Target, the PH domain of mouse beta-2-syntrophin: EVKHIAWLAEQAKLDGGRQQWRPVLMAVTEKDLLLYDCMPWTRDAWASPCHSYPLVATRLVHSGSGCRSPSLGSDLTFATRTGSRQGIEMHLFRVETHRDLSTWTRILVQGCH

Starting nanobody: QVQLQESGGGLVQAGGSLRLSCAASGNIYSILGMGWYRQAPGKEREFVASIASNGTIDYADSVKGRFTISRDNAKNTVYLQMNSLKPEDTAVYYCAVLVTLRRGPLEVEIYWGQGTQVTVSS

Computed backbone of the complex, before any changes:
């Protein structure tokens, strides 16, 4: 069962100082935040997300709807923090509209606790 | 219930062109992506091209430079322009749509068309 699913962009961890955004399909279920880096056309592809982050260990730590951004007024980003045995992972995402940002923010705040 | 209407197949000589269309209709909450697969006799169904709702396009290596996928969002329709056709492009072409439906919970579903035959003669 899916609480929300949509395409958005994730910041690629390439050059220092340069931001590159790759398209990802993000799904939030009851227990997990799932990322797919290509369209999952089969049942097997759905079962094999490229990343899976347990919501119980994940927090929303930044949302641009209230942030003061130095960019040209286009902040439309949010970030997550996931803890694991290997440490803490931080991930930055970008959406196209304030409505999309608000939707993801609400879903993640509710799903993470 | 989602319905797919495919059209545009047929017989064409090598080097020729065809344009496939696939229109999706029904009780769709959102479309995540649309695309095309093909299946030649005795072979597995293989990916041809897709276009995500965010505009991201992907092609199989075997068709890059010859096929162009596009869409008309107002009509929920995907197109596949097939140029420089080769006999090895002969197959049944299937439209595929990845959608969300609201049947109480939000559900993700994949719908497949009935298929349209493309035959490329030498």
């Amino acid at each position: 069962e899916v609480k929300h699913i949509a395409w958005l962009a994730e910041q690629a961890k390439l050059d220092g100082g340069r931001q590159q955004w790759r398209p990802v399909l993000m799904a939030v279920t009851e227990k997990d935040l799932l990322l797919y880096d290509c369209m999952p056309w089969t049942r097997d592809a759905w079962a094999s997300p490229c990343h899976s982050y347990p919501l119980v260990a994940t927090r929303l730590v930044h949302s641009g709807s209230g942030c003061r951004s130095p960019s040209l007024g286009s902040d439309l980003t949010f970030a997550t923090r996931t803890g694991s045995r290997q440490g803490i992972e931080m991930h930055l995402f970008r959406v196209e509209t304030h409505r999309d940002l608000s939707t993801w923010t609400r879903i993640l705040v509710q799903g993470c606790h | 219930q989602v319905q797919l209407q495919e059209s545009g197949g047929g017989l064409v000589q090598a080097g020729g062109s065809l344009r496939l269309s696939c229109a999706a209709s029904g009780n769709i909450y959102s479309i995540l992506g649309m695309g095309w697969y093909r299946q030649a006799p005795g072979k597995e169904r293989e990916f041809v091209a897709s276009i995500a709702s965010n505009g991201t396009i992907d092609y199989a290596d075997s068709v890059k430079g010859r096929f162009t996928i596009s869409r008309d969002n107002a009509k929920n329709t995907v197109y596949l322009q097939m140029n420089s056709l080769k006999p090895e492009d002969t197959a049944v072409y299937y439209c595929a749509v990845l959608v969300t439906l609201r049947r109480g919970p939000l559900e993700v579903e994949i719908y497949w068309g009935q298929g349209t035959q493309v035959t490329v003669s030498s």

The site combines a target strand bearing Ile5 and Trp7, the strand residues Pro23 and Leu25, a loop bearing Met39, Pro40 and Trp41, and the helical Trp46. All structures and binding effects here are computed predictions, not measurements.

Nanobody numbering runs sequentially along the chain. Every substitution is in the nanobody, and each step is compared with the baseline, the best design so far.

What does S50F+T56W do in CDR2?

Result: It is predicted to impair binding greatly. Residue 50 leaves target Trp41 for Trp7 and Met39, while Trp56 rests against target Pro23, which threonine only grazed. Nanobody Tyr37 and Trp112 make new contacts with Trp41, but Leu98 loses target Pro40. The two rings may disturb the fit around the target's loop.

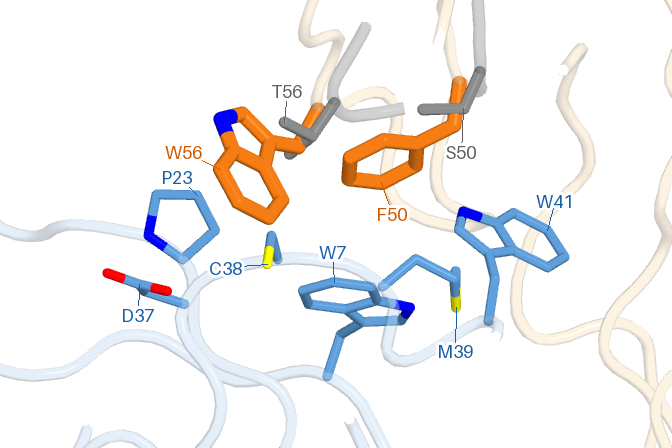
S50F+T56W near target Trp7, Pro23, Met39 and Trp41, with old side chains gray, new ones orange and target residues blue. Each close-up shows one of several predicted models, with close polar atoms joined by dashes; some don't hold up in repeat predictions, and the text doesn't count them.

How does N54W+T56L fare in the same loop?

Result: Predicted binding is improved. Asn54 met only target Trp7, whereas Trp54 also reaches Leu8, Ala9, Pro23 and Arg94 through Glu96. Leu56 settles against target Trp7 and Pro23, and nanobody Ser53 also meets Trp7. Covering this nonpolar patch with hydrophobic side chains plausibly outweighs Leu98's loss of target Pro40. Both substitutions enter the baseline.

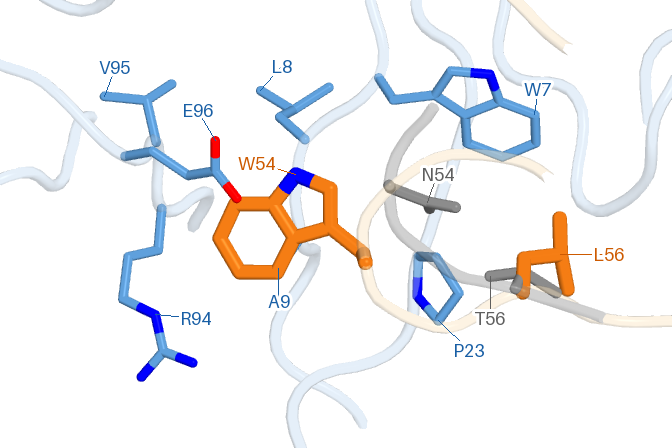
N54W+T56L beside target Trp7, Leu8 and Pro23, with the old binder laid onto the new pose.

What follows from W54I+L98M, in CDR2 and CDR3?

Result: The modelled interaction gets stronger. Ile54 keeps target Trp7, Leu8 and Pro23 and gives up the outlying contacts, so tryptophan's long reach appears dispensable. Met98 retains target Met39, Trp41 and Trp46 and recovers Pro40, perhaps because an unbranched, flexible chain follows the loop more closely. The pair is carried forward.

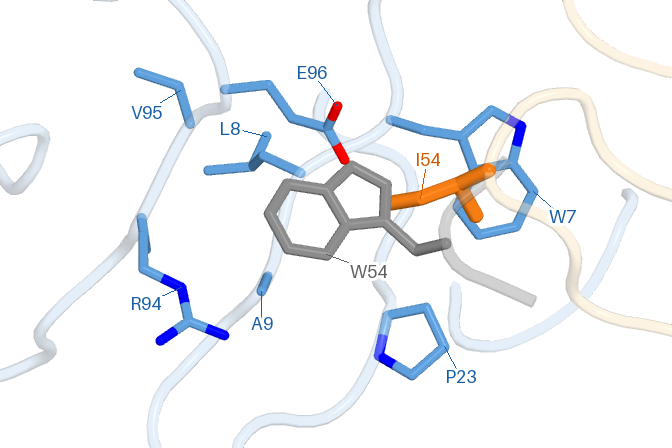
W54I with target Trp7, Leu8, Ala9, Pro23 and Arg94 through Glu96.

What about L32I+L106R+V108T, spanning CDR1 and CDR3?

Result: This is expected to hurt. Ile32 keeps the backbone hydrogen bond to target Trp7 and adds side-chain contact with Trp7, Leu25 and Met39, but loses Ile5. Thr108 also loses target Ile5, keeping Trp46, and Arg106 only brushes His4, where leucine sat firmly. Uncovering hydrophobic Ile5 is a plausible cost, and the baseline stays.

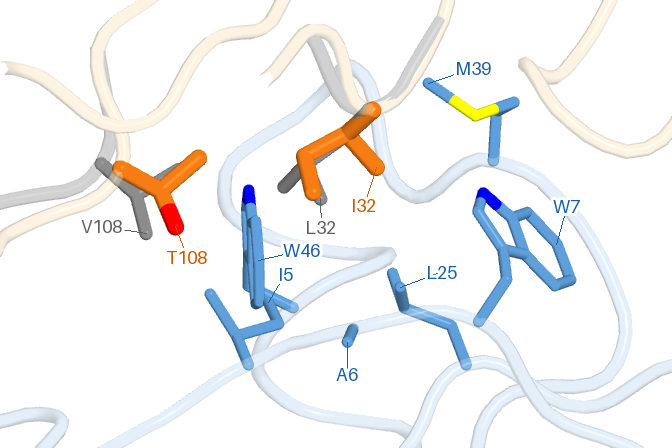
L32I and V108T near target Ile5, Trp7, Leu25, Met39 and Trp46.

And if the combination is L32I+V97I+I110M?

Result: Predicted binding is essentially unchanged. This time Ile32 holds target Ile5 as well as Trp7, Leu25 and Met39. In CDR3, residue 97 remains marginal to target Trp41, and Met110 lies against that ring as isoleucine did. The wider contact at 32 brings no evident net gain, and nothing is adopted.

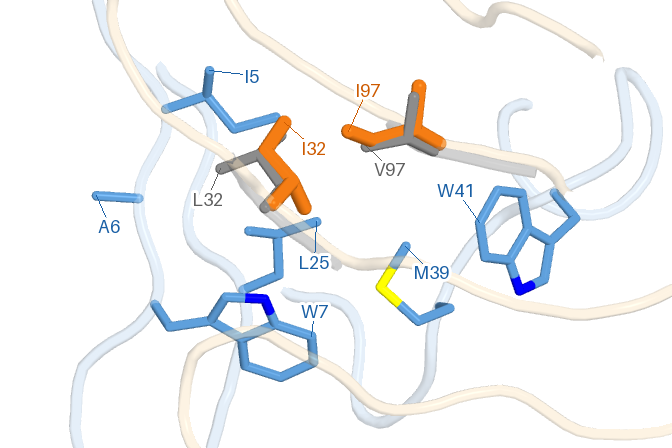
L32I and V97I with target Ile5, Trp7, Leu25, Met39 and Trp41.

What happens with L32A+G33E in CDR1?

Result: Predicted binding is sharply reduced. No reliable pose emerges, so we can reason only from the baseline. Alanine shortens the side chain that covered target Ile5, and glutamate puts bulk and charge where glycine skimmed Met39 and Trp41. Either could be costly.

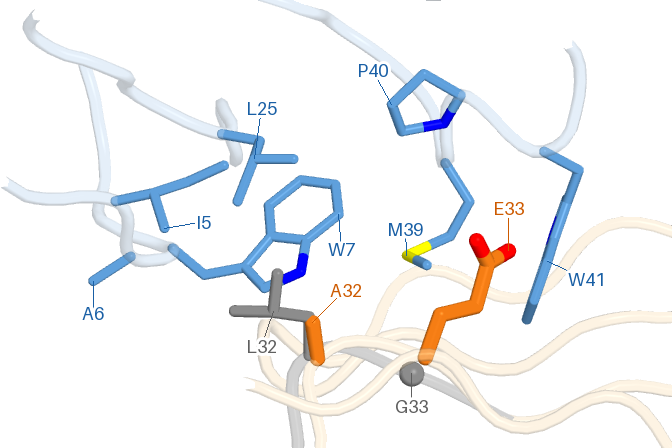
L32A+G33E laid onto the earlier pose, near target Ile5, Trp7, Met39 and Trp41.

Where does G33H+G35I, also in CDR1, take us?

Result: The modelled interaction gets far weaker, and the nanobody cannot be placed with confidence. Both glycines lie at the edge of contact with target Trp41. Having no side chain, they may leave the room its ring needs.

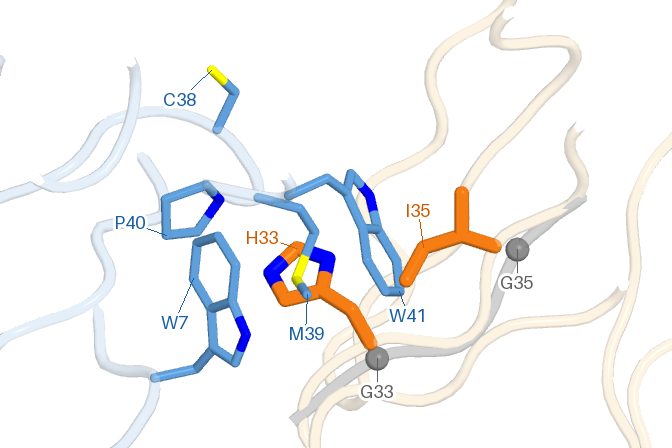
G33H+G35I laid onto the earlier pose, beside target Met39, Pro40 and Trp41.

What is the effect of L56R+L106N+V108Q, across CDR2 and CDR3?

Result: It is expected to hurt badly. Arg56 keeps target Pro23 and hydrogen-bonds to the Asp37 backbone, but leaves Trp7. Asn106 trades target His4 for a backbone hydrogen bond with Val2, and Gln108 keeps Trp46 but loses Ile5. Nanobody Arg103 also comes near target Arg99, a like charge. The new hydrogen bonds apparently cannot repay the lost hydrophobic cover and possible repulsion.

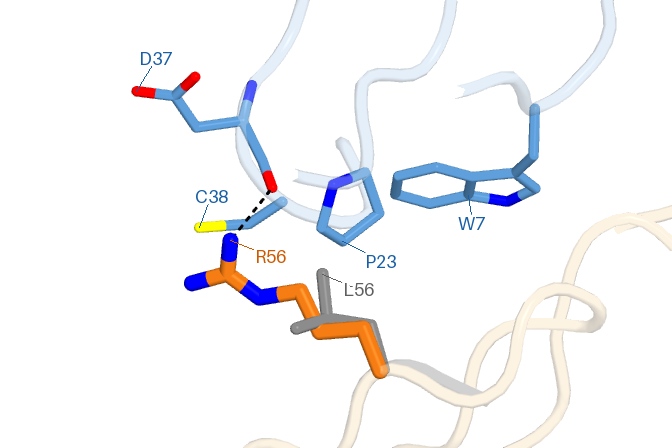
L56R with target Trp7, Pro23, Asp37 and Cys38.

How does the design respond to S30Y+L32I+A96V, in CDR1 and CDR3?

Result: The combination is predicted to improve binding. Ser30 had no lasting contact, whereas Tyr30 lies against target Ala6 and hydrogen-bonds to the Trp7 backbone. Ile32 again spans target Ile5, Trp7, Leu25 and Met39. Val96 keeps alanine's contact with target Trp41, now joined by nanobody framework Phe47. Since L32I earlier appeared in a neutral step, Tyr30 is a tempting explanation, but no variant isolates it. All three join the baseline.

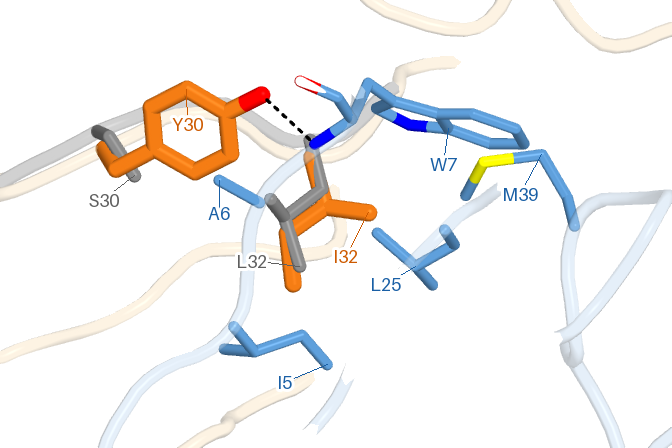
S30Y and L32I beside target Ile5, Ala6, Trp7, Leu25 and Met39.

What comes of Y30R+P105L, in those same loops?

Result: Predicted binding is reduced. Arg30 forms a salt bridge with target Asp100 but abandons Ala6 and the Trp7 backbone. Leu105 loses proline's faint touch on target Glu1. A salt bridge, which must compete with water, may be worth less than tyrosine's hold on the strand, though removing proline could also loosen CDR3.

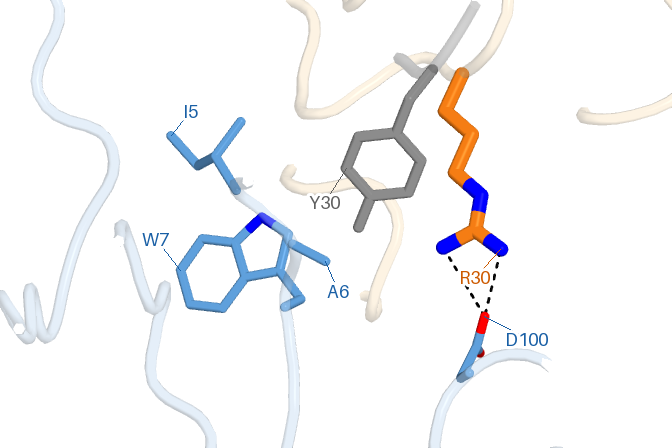
Y30R with target Ile5, Ala6, Trp7 and Asp100.

What should we expect of G33H+I54L+L56Y, in CDR1 and CDR2?

Result: The modelled interaction weakens greatly, with no dependable pose. Ile54 and Leu56 had covered target Trp7 and Pro23, and their replacements may fit less well. Histidine at 33, however, was also in an earlier variant that lost its pose, so the CDR2 substitutions cannot be judged separately.

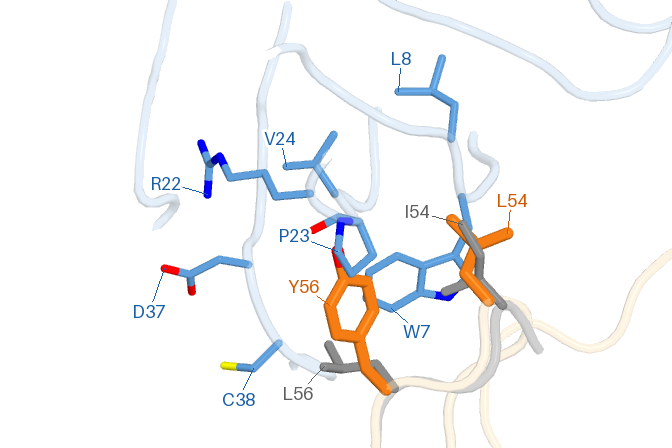
I54L and L56Y laid onto the earlier pose, near target Trp7, Leu8 and Pro23.

How about G35W+A52Y, again in CDR1 and CDR2?

Result: These are predicted to impair binding severely, and the complex has no trustworthy arrangement. Gly35 bordered target Trp41, while Ala52 fitted against Trp7 and Met39. Large rings at these close approaches probably crowd the target out.

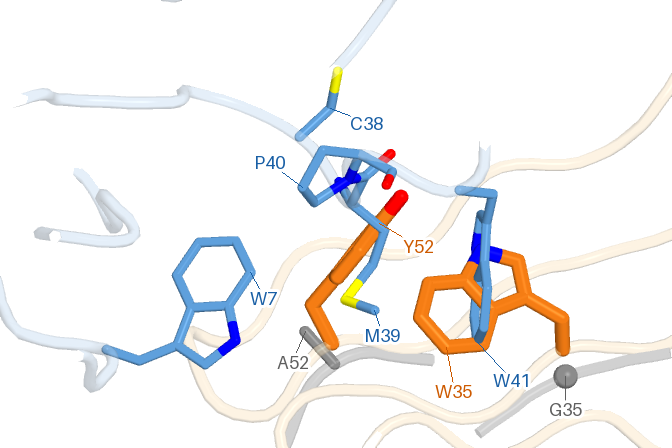
G35W+A52Y laid onto the earlier pose, beside target Trp7, Met39 and Trp41.

What does I32F+S53E do in these two loops?

Result: Predicted binding falls steeply. Phe32 keeps target Ile5, Leu25 and the backbone hydrogen bond, but loses side-chain contact with Trp7 and Met39. Nanobody Tyr30 loses both its contacts, although Leu106 gains target Ile5. Glu53, like serine, hardly meets target Trp7. The ring at 32 may shift CDR1, though the new charge could also contribute.

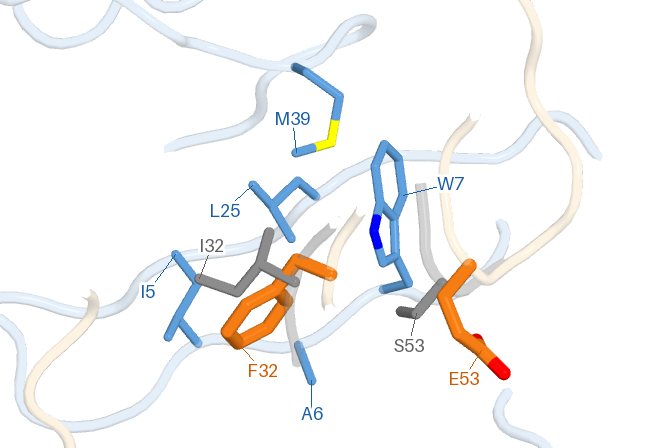
I32F+S53E with target Ile5, Ala6, Trp7, Leu25 and Met39.

And G35L+M98N, in CDR1 and CDR3?

Result: The pair is expected to hurt considerably. Leu35 now presses against target Trp41, while Asn98 exchanges methionine's broad contact with Met39, Pro40, Trp41 and Trp46 for a hydrogen bond to the Pro40 backbone. Nanobody Tyr30 gains contact with target Trp7, but Ile32 loses Ile5, Ser50 loses Trp41 and Ala52 loses Met39. Such scattered losses suggest that the whole nanobody sits differently.

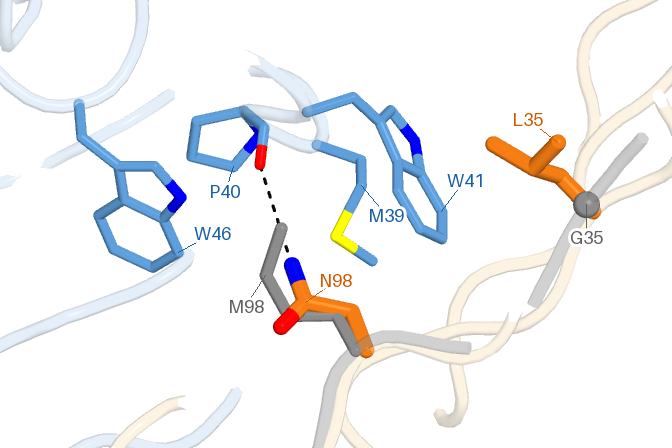
G35L+M98N with target Met39, Pro40, Trp41 and Trp46.

What happens with G33K+M98G+L106N, in the same regions?

Result: The modelled interaction is much weaker, and its geometry is uncertain. Glycine removes the side chain that filled the space between the target's loop and Trp46, asparagine replaces the leucine against His4, and lysine adds a long, charged chain near Met39 and Trp41. Their separate costs are unknown.

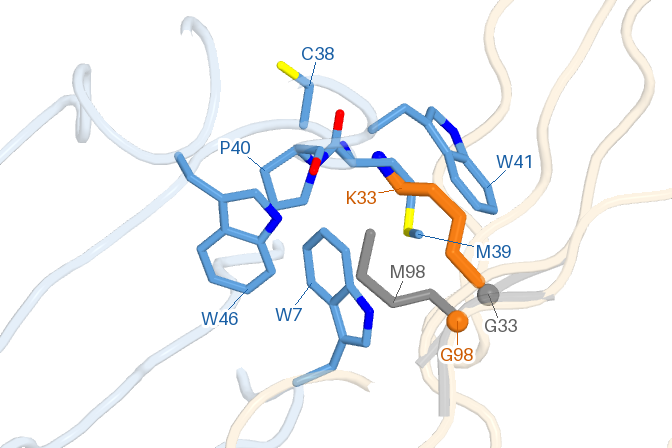
G33K and M98G laid onto the earlier pose, near target Met39, Pro40, Trp41 and Trp46.

How does Y30I+G33R fare within CDR1?

Result: Predicted binding is greatly reduced, and no convincing pose is found. Isoleucine lacks the ring and hydroxyl that tyrosine offered to target Ala6 and Trp7. Arginine at 33 shares the fate of glutamate, histidine and lysine, which suggests a shortage of space whatever the charge.

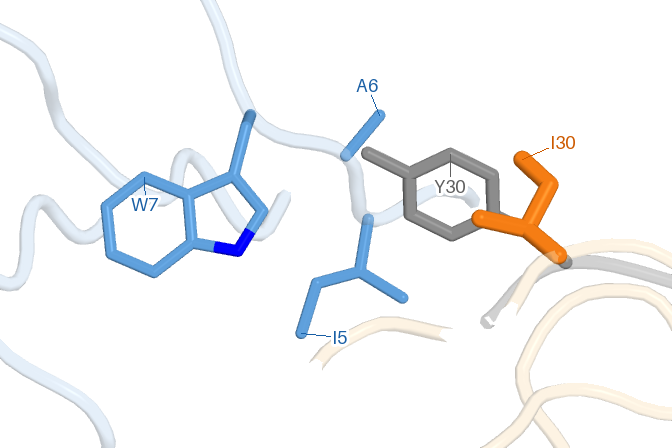
Y30I laid onto the earlier pose, beside target Ile5, Ala6 and Trp7.

What follows from I32L+M98L, which restores the starting residues at both positions?

Result: This is predicted to impair binding heavily. Leu32 keeps target Ile5 and Trp7 but loses Leu25 and Met39, and Leu98 loses Pro40. Nanobody Tyr30 lets go of the target strand and Ile54 loses target Leu8, while Val108 gains Val2. Even conservative substitutions seem able to unsettle their neighbours, and Tyr30 may depend on Ile32, since its contacts also vanished with Phe32.

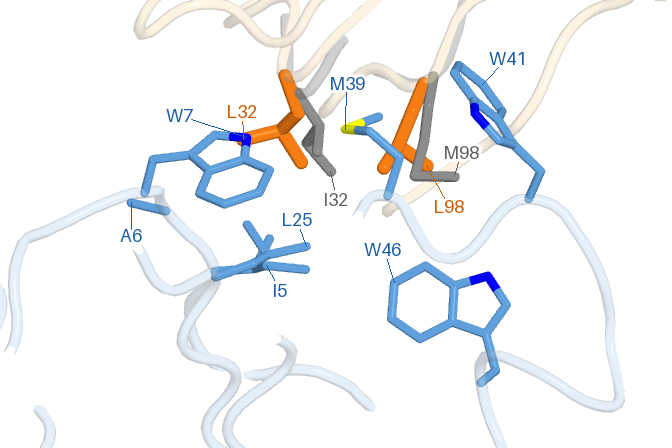
I32L+M98L with target Ile5, Trp7, Leu25, Met39, Trp41 and Trp46.

The best design overall carries S30Y+L32I+N54I+T56L+A96V+L98M. Its modelled interface is confident, and its predicted binding is far better than the start's.

Final nanobody: QVQLQESGGGLVQAGGSLRLSCAASGNIYYIIGMGWYRQAPGKEREFVASIASIGLIDYADSVKGRFTISRDNAKNTVYLQMNSLKPEDTAVYYCVVMVTLRRGPLEVEIYWGQGTQVTVSS

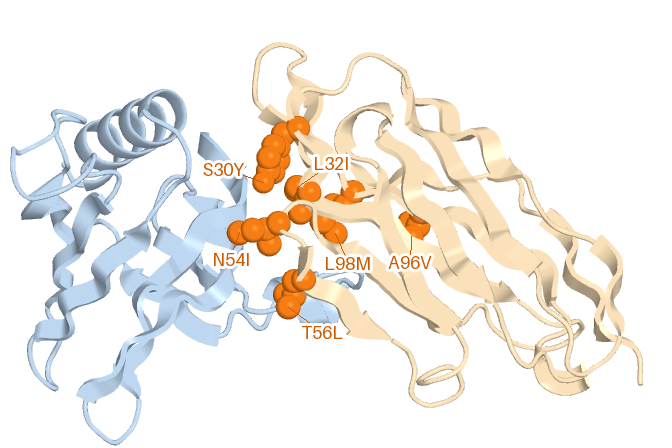
The whole final complex, with the target pale blue, the nanobody pale orange and side chains that differ from the start as orange spheres.

So what does this target want? The predictions favor a closely fitted, mostly hydrophobic surface around its Trp7 and Trp41. Along the Trp7 strand, they favor nanobody Tyr30 for its ring and hydrogen bond, Ile32 for its branched side chain and backbone hydrogen bond, and medium aliphatic residues, Ile54 and Leu56, over target Trp7 and Pro23. Around target Trp41, they favor flexible Met98, supported by Tyr37, Phe47, Val96, Ile110 and a small, hydrogen-bonding Ser50. Nanobody Val108 covers target Ile5 and Trp46, and Leu106 covers His4.

They disfavor replacing nanobody Gly33 or Gly35 with bulky residues, putting rings at 32, 50, 52 or 56, and making 56, 98, 106 or 108 polar, even when a hydrogen bond results. Because substitutions always came in groups, these preferences are inferences, best supported where a pattern recurs, as at the two glycines.